# Editing a minibinder against a PIN family toxin component

The target is a putative toxin-antitoxin system toxin component of the PIN family, from the Terrabacteria group.

Target sequence: MLRVVIDPGVLVSARLSGRGAPGELLRRWLTGHIDIIVSPQLLGELDDVLARTKLRKWLTRAEAETYVEFLSDHATAIEDPPAEPGHTPDADDDYLVSLARVGRADVLVSGDSDLVELADPDPPVLTPRSLVELLDRIERP

Starting binder: EIELIARLLRKYFRKAVRKYGGDPEEIREKMKEIAKFLVMLFFGDDEDDDDDDDDDDEIEEALEMMEEVIEDLIERFMEKRR

Co-folded model of the target and the binder:
Amino acid sequence: MLRVVIDPGVLVSARLSGRGAPGELLRRWLTGHIDIIVSPQLLGELDDVLARTKLRKWLTRAEAETYVEFLSDHATAIEDPPAEPGHTPDADDDYLVSLARVGRADVLVSGDSDLVELADPDPPVLTPRSLVELLDRIERP
Amino acid sequence: EIELIARLLRKYFRKAVRKYGGDPEEIREKMKEIAKFLVMLFFGDDEDDDDDDDDDDEIEEALEMMEEVIEDLIERFMEKRR
């Protein structure tokens, strides 16, 4: 079973729209095809993004809180590792790479070009679509 | 998929009872929010205004079934506390 860390932006997209690759990853998680790794810092960033006023048209504060709690309760939660700078061009994203390594994730999922364009990342970085396509190939009879 | 959602709700119910101290109305409200999220994830579409009508029957039926699951869980929980 693939272990994945998912960028908070992807998790927002998955909650707002179920038809895209981000939503499909949630379905794969809930049907037992992948294991999602989370941490307090990741969930905190997700909560901060979902709390923004512009999202109230799409999602109430209660619905956002429920989603964060659901992930906290049902995903594989680990503590954030010590900060290690220099993994990514944006220091605010370094923790995702550190989390993926300590959590022994097979993939870091992101749509952020700064992460996707890393040279020789460990673990590999895939877009949501690329991961869905990989899962489809693995699961074909 | 109905059975999967029901199974996930039963799993979440056990955690919700621990988290919310056993207040049945608070648990019911949270469970309904989770049920709606799961139903929309598996049966819902992203859509313009025009596409909503054809999917509503499946969504409404699924929500009714999940509401029955939630009420059964709460009723059993209340019986244990007597």

All structures and binding effects here were predicted by computer, not measured in a lab.

## Round 1: E33N

E33, in the binder's second helix, made a hydrogen bond to target T66. With E33N in place, the target was predicted to be engaged better than by the starting design, and this became the current lead.

N33 rested against target E63 and T66. Binder K36 gained a salt bridge to E63, while binder K30 lost its hydrogen bond to T66. Removing a negative charge beside E63 probably eased repulsion.

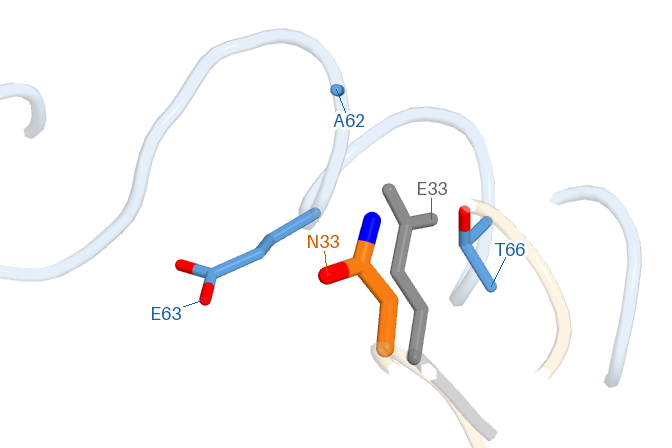
E33N near target A62, E63 and T66, with the old side chain in gray, the new one in orange and target residues in blue. In every panel, a dashed line is a polar contact in that particular model; the text goes by what most predictions agree on, which may be fewer bonds.

## Round 2: Y12M and K15V

In the binder's first helix, Y12 touched target F70 and hydrogen-bonded to E69, while K15 lay against target D73 and bonded to its backbone. With both edits, the modelled grip was about the same, so the lead stayed.

M12 contacted F70 and H74, and V15 contacted D73 and H74. Nonpolar contact may have made up for the lost hydrogen bonds.

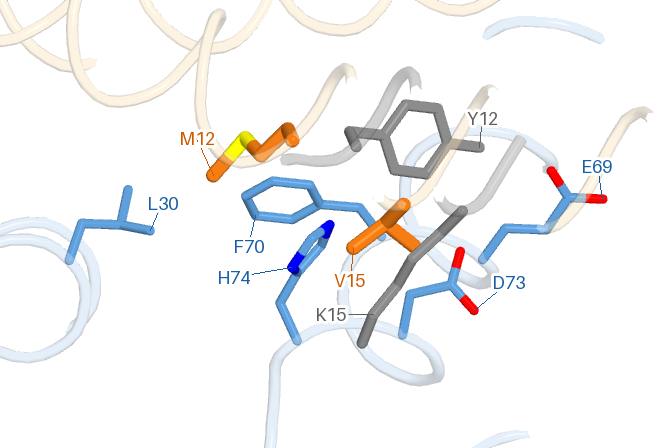
Y12M and K15V with target L30, E69, F70, D73 and H74.

## Round 3: D45S and E47A

Both positions lie in the binder's acidic loop. D45 grazed target G18 and R19, and E47 had no lasting contact. Relative to the current lead, the pair made an equivalent binder in the prediction and was dropped.

S45 settled against R19, and A47 stayed clear. Neither negative charge seemed essential.

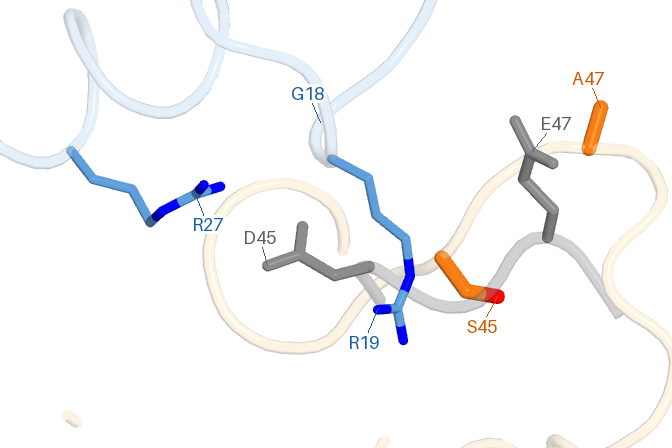
D45S and E47A with target G18, R19 and R27.

## Round 4: E47A

Next, binder E47, which sat free of the target, was changed alone. In the E47A variant, the computed interaction was preserved, and the lead was unchanged.

Alanine found no partner either, so there was apparently little to gain or lose in this pose.

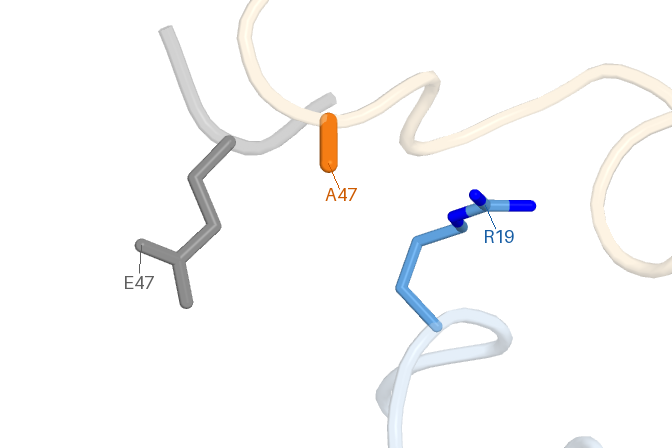
E47A and target R19, with the old binder laid onto the new pose.

## Round 5: F42W

F42, late in the binder's second helix, leaned on target R27, L30 and T31. With F42W in place, predicted engagement was better than the current lead's, and the edit was kept.

W42 covered R27 and L30, though not T31. Binder N33 gained a hydrogen bond to T66, while the first helix gave up some contacts. Tryptophan's broad ring plausibly suits a surface made of leucine and the long arm of an arginine.

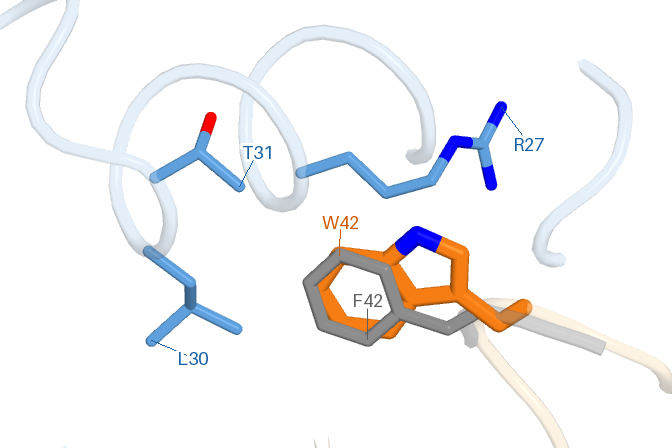
F42W against target R27, L30 and T31.

## Round 6: K19R and E47Y

Binder K19, in the first helix, formed salt bridges with target E69 and D73, and loop residue E47 brushed target R19. With these edits, the binder was expected to grip about as well as before, and neither was adopted.

The new arginine bridged to D73 and still touched E69, while Y47 made no persistent contact. Keeping a positive charge beside these acids may have been enough.

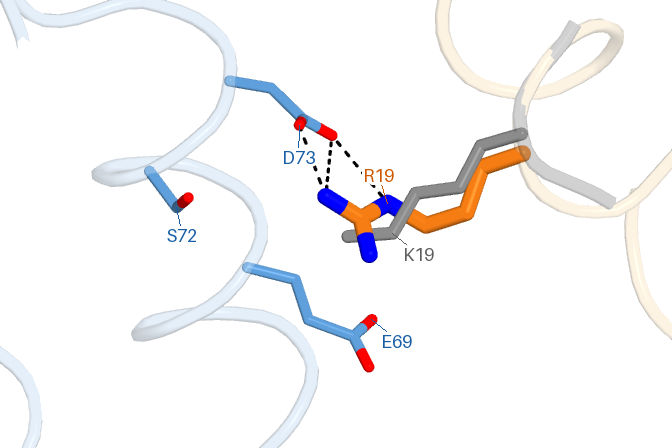
K19R beside target E69, S72 and D73.

## Round 7: Y12K and F37L

Binder Y12 lay against target F70 and H74. Binder F37, in the second helix, nestled among target R15, L26, Y67 and F70. Relative to the current lead, the pair made a far poorer predicted binder and was discarded.

No reliable bound structure emerged. A charge beside F70 or a smaller side chain in the largely hydrophobic site around position 37 could each be costly, but the two were not separated.

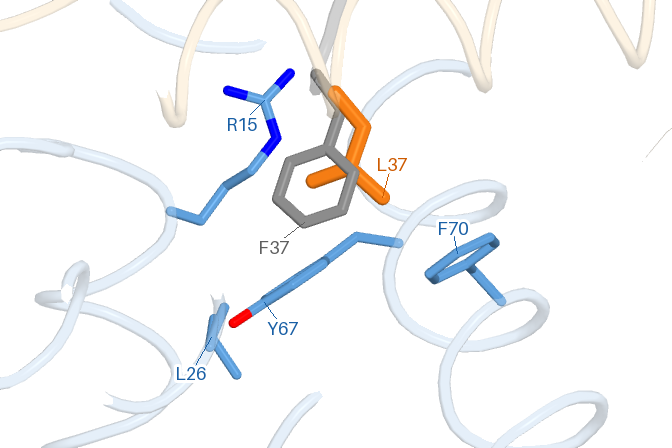
F37L with target R15, L26, Y67 and F70.

## Round 8: K15T and D45S

Binder K15 touched target D73 and H74, and binder D45 touched target R19. In this variant, the modelled interaction was strengthened, making it the new lead.

T15 kept both neighbors, S45 only skimmed R19, and binder K19 came to rest on D73. These small shifts do not explain the gain. D45S had been part of a neutral pair in round 3, but on an earlier lead, so the credit remained unassigned.

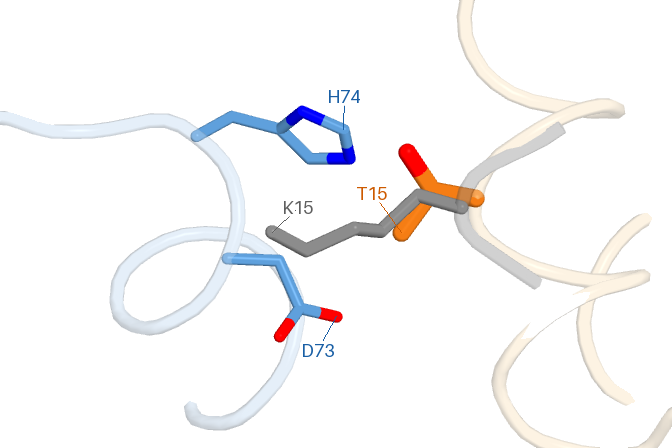
K15T beside target D73 and H74.

## Round 9: L9V, D51M, D56K and R81N

Binder L9 is in the first helix, D51 in the loop, and D56 and R81 in the third helix. None was in regular contact with the target. With all four edits in place, the target was predicted to be engaged better, and all were carried forward.

Only M51 reached the target, glancing off R19. The contacts offer no clear explanation, though a less acidic binder might have arranged its loop differently.

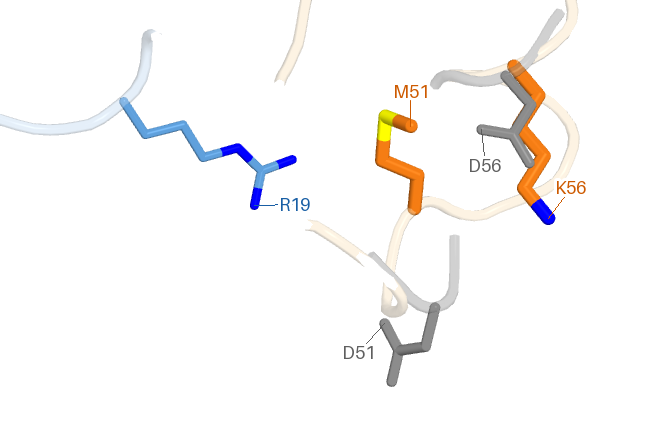
D51M and D56K with target R19.

## Round 10: K19Y, K30L, G44N and S45A

Binder K19 formed salt bridges with target E69 and D73, and binder K30 with E69. In the binder's loop, G44 lightly touched target G18, and S45 skimmed L16, S17 and G18. With these edits, the computed grip was far worse, and the lead stood.

Y19 lay against D73 and L30 against T66, with the salt bridges gone. N44 made hydrogen bonds with target R19 and R27, and A45 formed a backbone bond with G18. Those additions probably could not repay the loss of positive charge facing the target's acids, although replacing a flexible glycine may also have hurt.

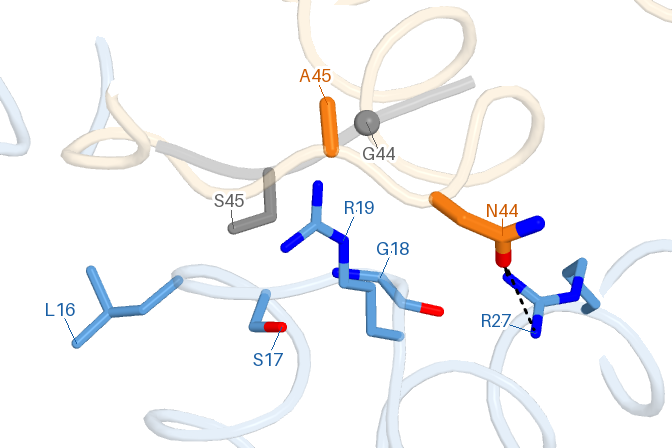
S45A and G44N with target L16, S17, G18, R19 and R27.

## Round 11: T15H and E47A

Binder T15 touched target H74, and binder E47 now lay against target L16 and W58. Relative to the current lead, the two edits gave a better predicted binder, which took over as lead.

H15 contacted both D73 and H74, and A47 sat against W58. Histidine may span its neighbors better, and alanine may suit a hydrophobic spot better than glutamate. E47A had been neutral in round 4, but position 47 was then away from the target, so either edit could have contributed.

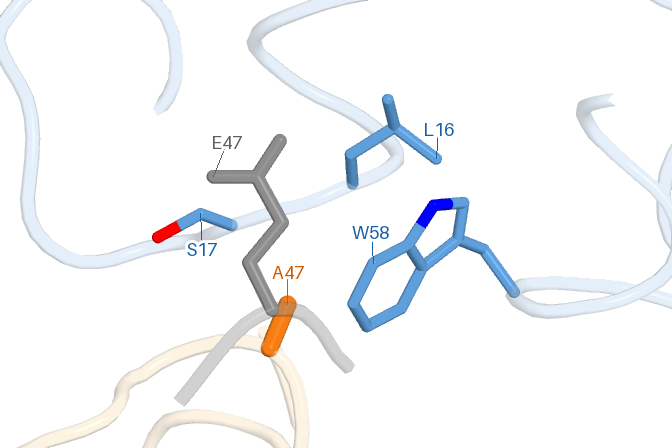
E47A with target L16, S17 and W58.

## Round 12: E29L

E29, in the binder's second helix, just reached target A62. In the E29L variant, the predicted interaction was maintained, and the lead kept E29.

Leucine made no consistent contact, suggesting that this position is too peripheral for added hydrophobicity to help.

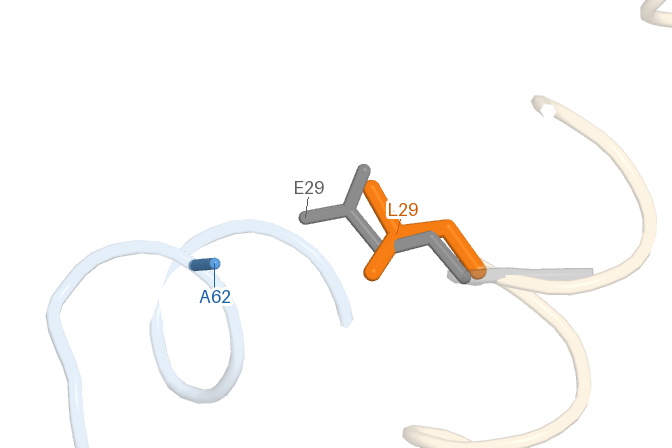
E29L near target A62.

## Round 13: Y12I, K19Y, K30E and M40N

Binder Y12 contacted target F70 and H74, while binder K19 and K30 paired with D73 and E69, respectively. M40, in the binder's second helix, lay along target R15 and S17. With these edits in place, modelled engagement was far worse than the current lead's, and the set was rejected.

The complex could not be placed with confidence. As in round 10, both lysines were gone, and E30 would likely repel E69. The changes at 12 and 40 may have added to the damage.

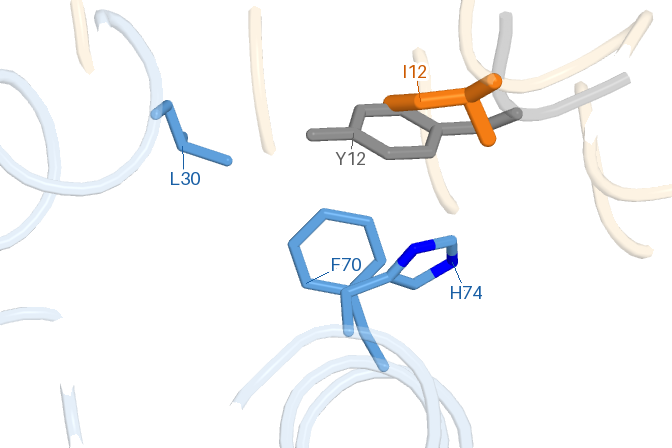
Y12I with target L30, F70 and H74.

## Round 14: Y12L, F37Y, F43L and M51N

Binder Y12 rested on target F70 and H74, and binder F37 sat among R15, L26, Y67 and F70. Binder F43 and M51 only brushed target R19. With these edits, the binder was predicted to grip far worse, so the lead remained.

No trustworthy pose was found. Tyrosine at 37 might force a polar hydroxyl into a snug hydrophobic site, but as in round 7, position 12 changed too, leaving the cause uncertain.

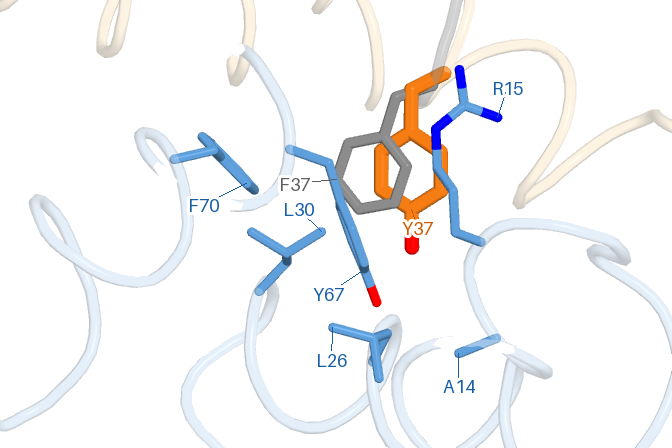
F37Y with target A14, R15, L26, L30, Y67 and F70.

## Round 15: Y12F, Y20K, L38M and M51D

In the binder's first helix, Y12 touched target F70 and H74, and Y20 hydrogen-bonded to E69. Binder L38, in the second helix, grazed target L30, and binder M51 grazed R19. Relative to the current lead, this set made a far poorer binder in the model and was not kept.

F12 added contact with target L30, K20 formed a salt bridge with E69, and M38 met F70. However, D51 lost touch with the target, and binder D48 and D55 lost their salt bridges to R19. A disturbed loop is one plausible cause.

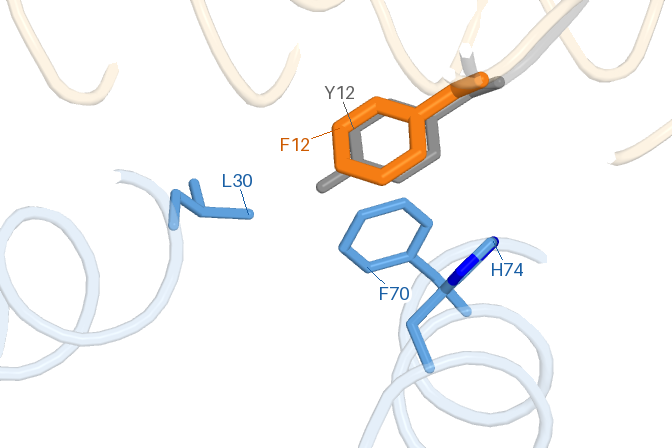
Y12F with target L30, F70 and H74.

## Round 16: Y12F and H15K

Binder Y12 and H15 shared target H74, with Y12 also touching F70 and H15 touching D73. In this variant, the computed interaction was weakened, and the lead held.

F12 again reached target L30, and K15 added a hydrogen bond to the D73 backbone, so the contacts do not account for the decline. Either edit could be responsible. Tyrosine's hydroxyl seems an incomplete explanation, since methionine at 12 was tolerated alongside K15V in round 2.

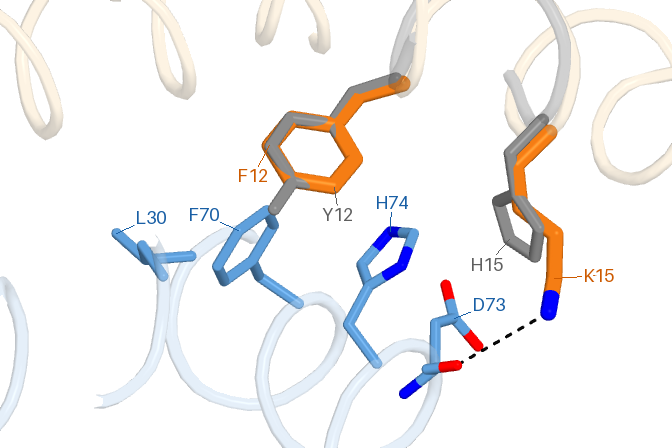
Y12F and H15K with target L30, F70, D73 and H74.

## Round 17: F43Y

F43, at the end of the binder's second helix, had only slight contact with target R19. With F43Y in place, the target was predicted to be engaged as well as by the current lead, which was retained.

Y43 grazed R19 in the same way, and its hydroxyl apparently found nothing useful to do.

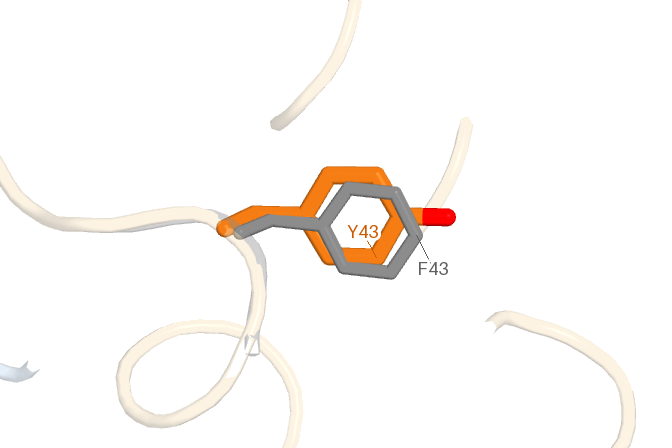
F43Y, with no target residue close enough to be drawn.

## Round 18: N33R and W42S

Binder N33 touched target E63 and hydrogen-bonded to T66, while binder W42 covered target R27 and L30. With both edits, the expected grip was worse, and they were set aside.

R33 kept asparagine's contacts and added A62, but S42 hardly reached R27 and left L30. Binder D48 also lost its salt bridge to R19. Removing the large ring was the likelier cause, consistent with round 5, though it was not tested alone.

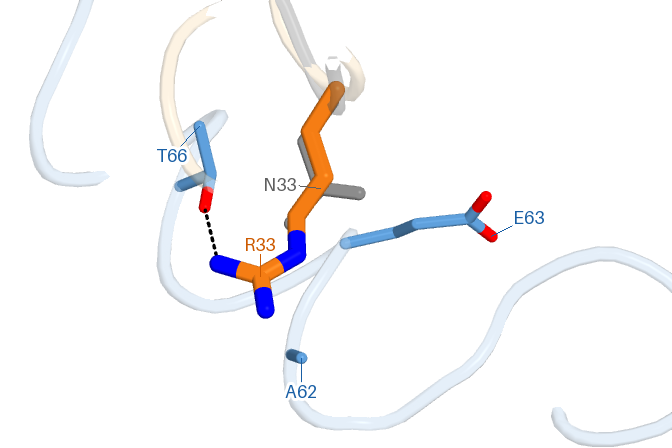
N33R with target A62, E63 and T66.

## The overall best design

The best design was the lead from round 11, carrying L9V, K15H, E33N, F42W, D45S, E47A, D51M, D56K and R81N. It was predicted to bind far better than the start, with a confidently modelled interface.

Final binder: EIELIARLVRKYFRHAVRKYGGDPEEIREKMKNIAKFLVMLWFGSDADDDMDDDDKDEIEEALEMMEEVIEDLIERFMEKNR

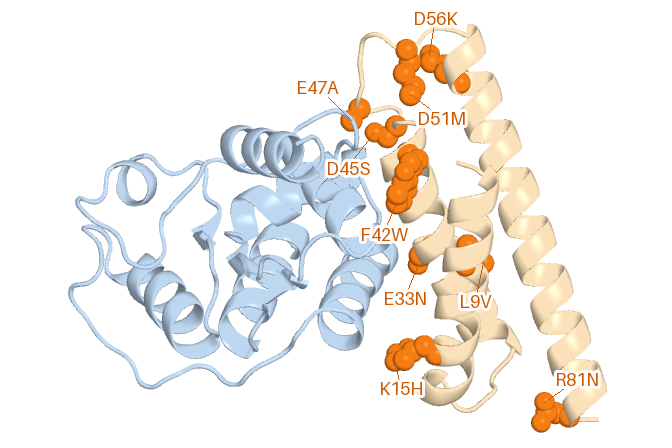
The whole final complex, with the target in pale blue, the binder in pale orange and side chains that differ from the start as orange spheres.

## What this target wants

The predictions favor a hydrophobic center supplied by the binder's second helix: F37 among target R15, L26, Y67 and F70, flanked by binder I34, M40 and L41, with a large aromatic at 42 over target R27 and L30. Beside target E63 and T66, they favor neutral asparagine over glutamate at 33. F42W and E33N were the gains traced to single edits.

Toward target F70, D73 and H74, the best design used tyrosine at 12 and histidine at 15. The predictions also favor positive charges at binder 19 and 30, facing D73 and E69. At the target's loop the charges reverse, with binder D48, D50 and D55 pairing with R19, while a small A47 meets W58.

The changes to avoid, on this computed evidence, are removing both lysines at 19 and 30, replacing 12 and 37 together, shrinking 42 and disrupting the salt bridges to R19. Each came bundled with other changes or was itself a pair, so individual blame is uncertain. The edits at peripheral positions 29 and 43 made little predicted difference.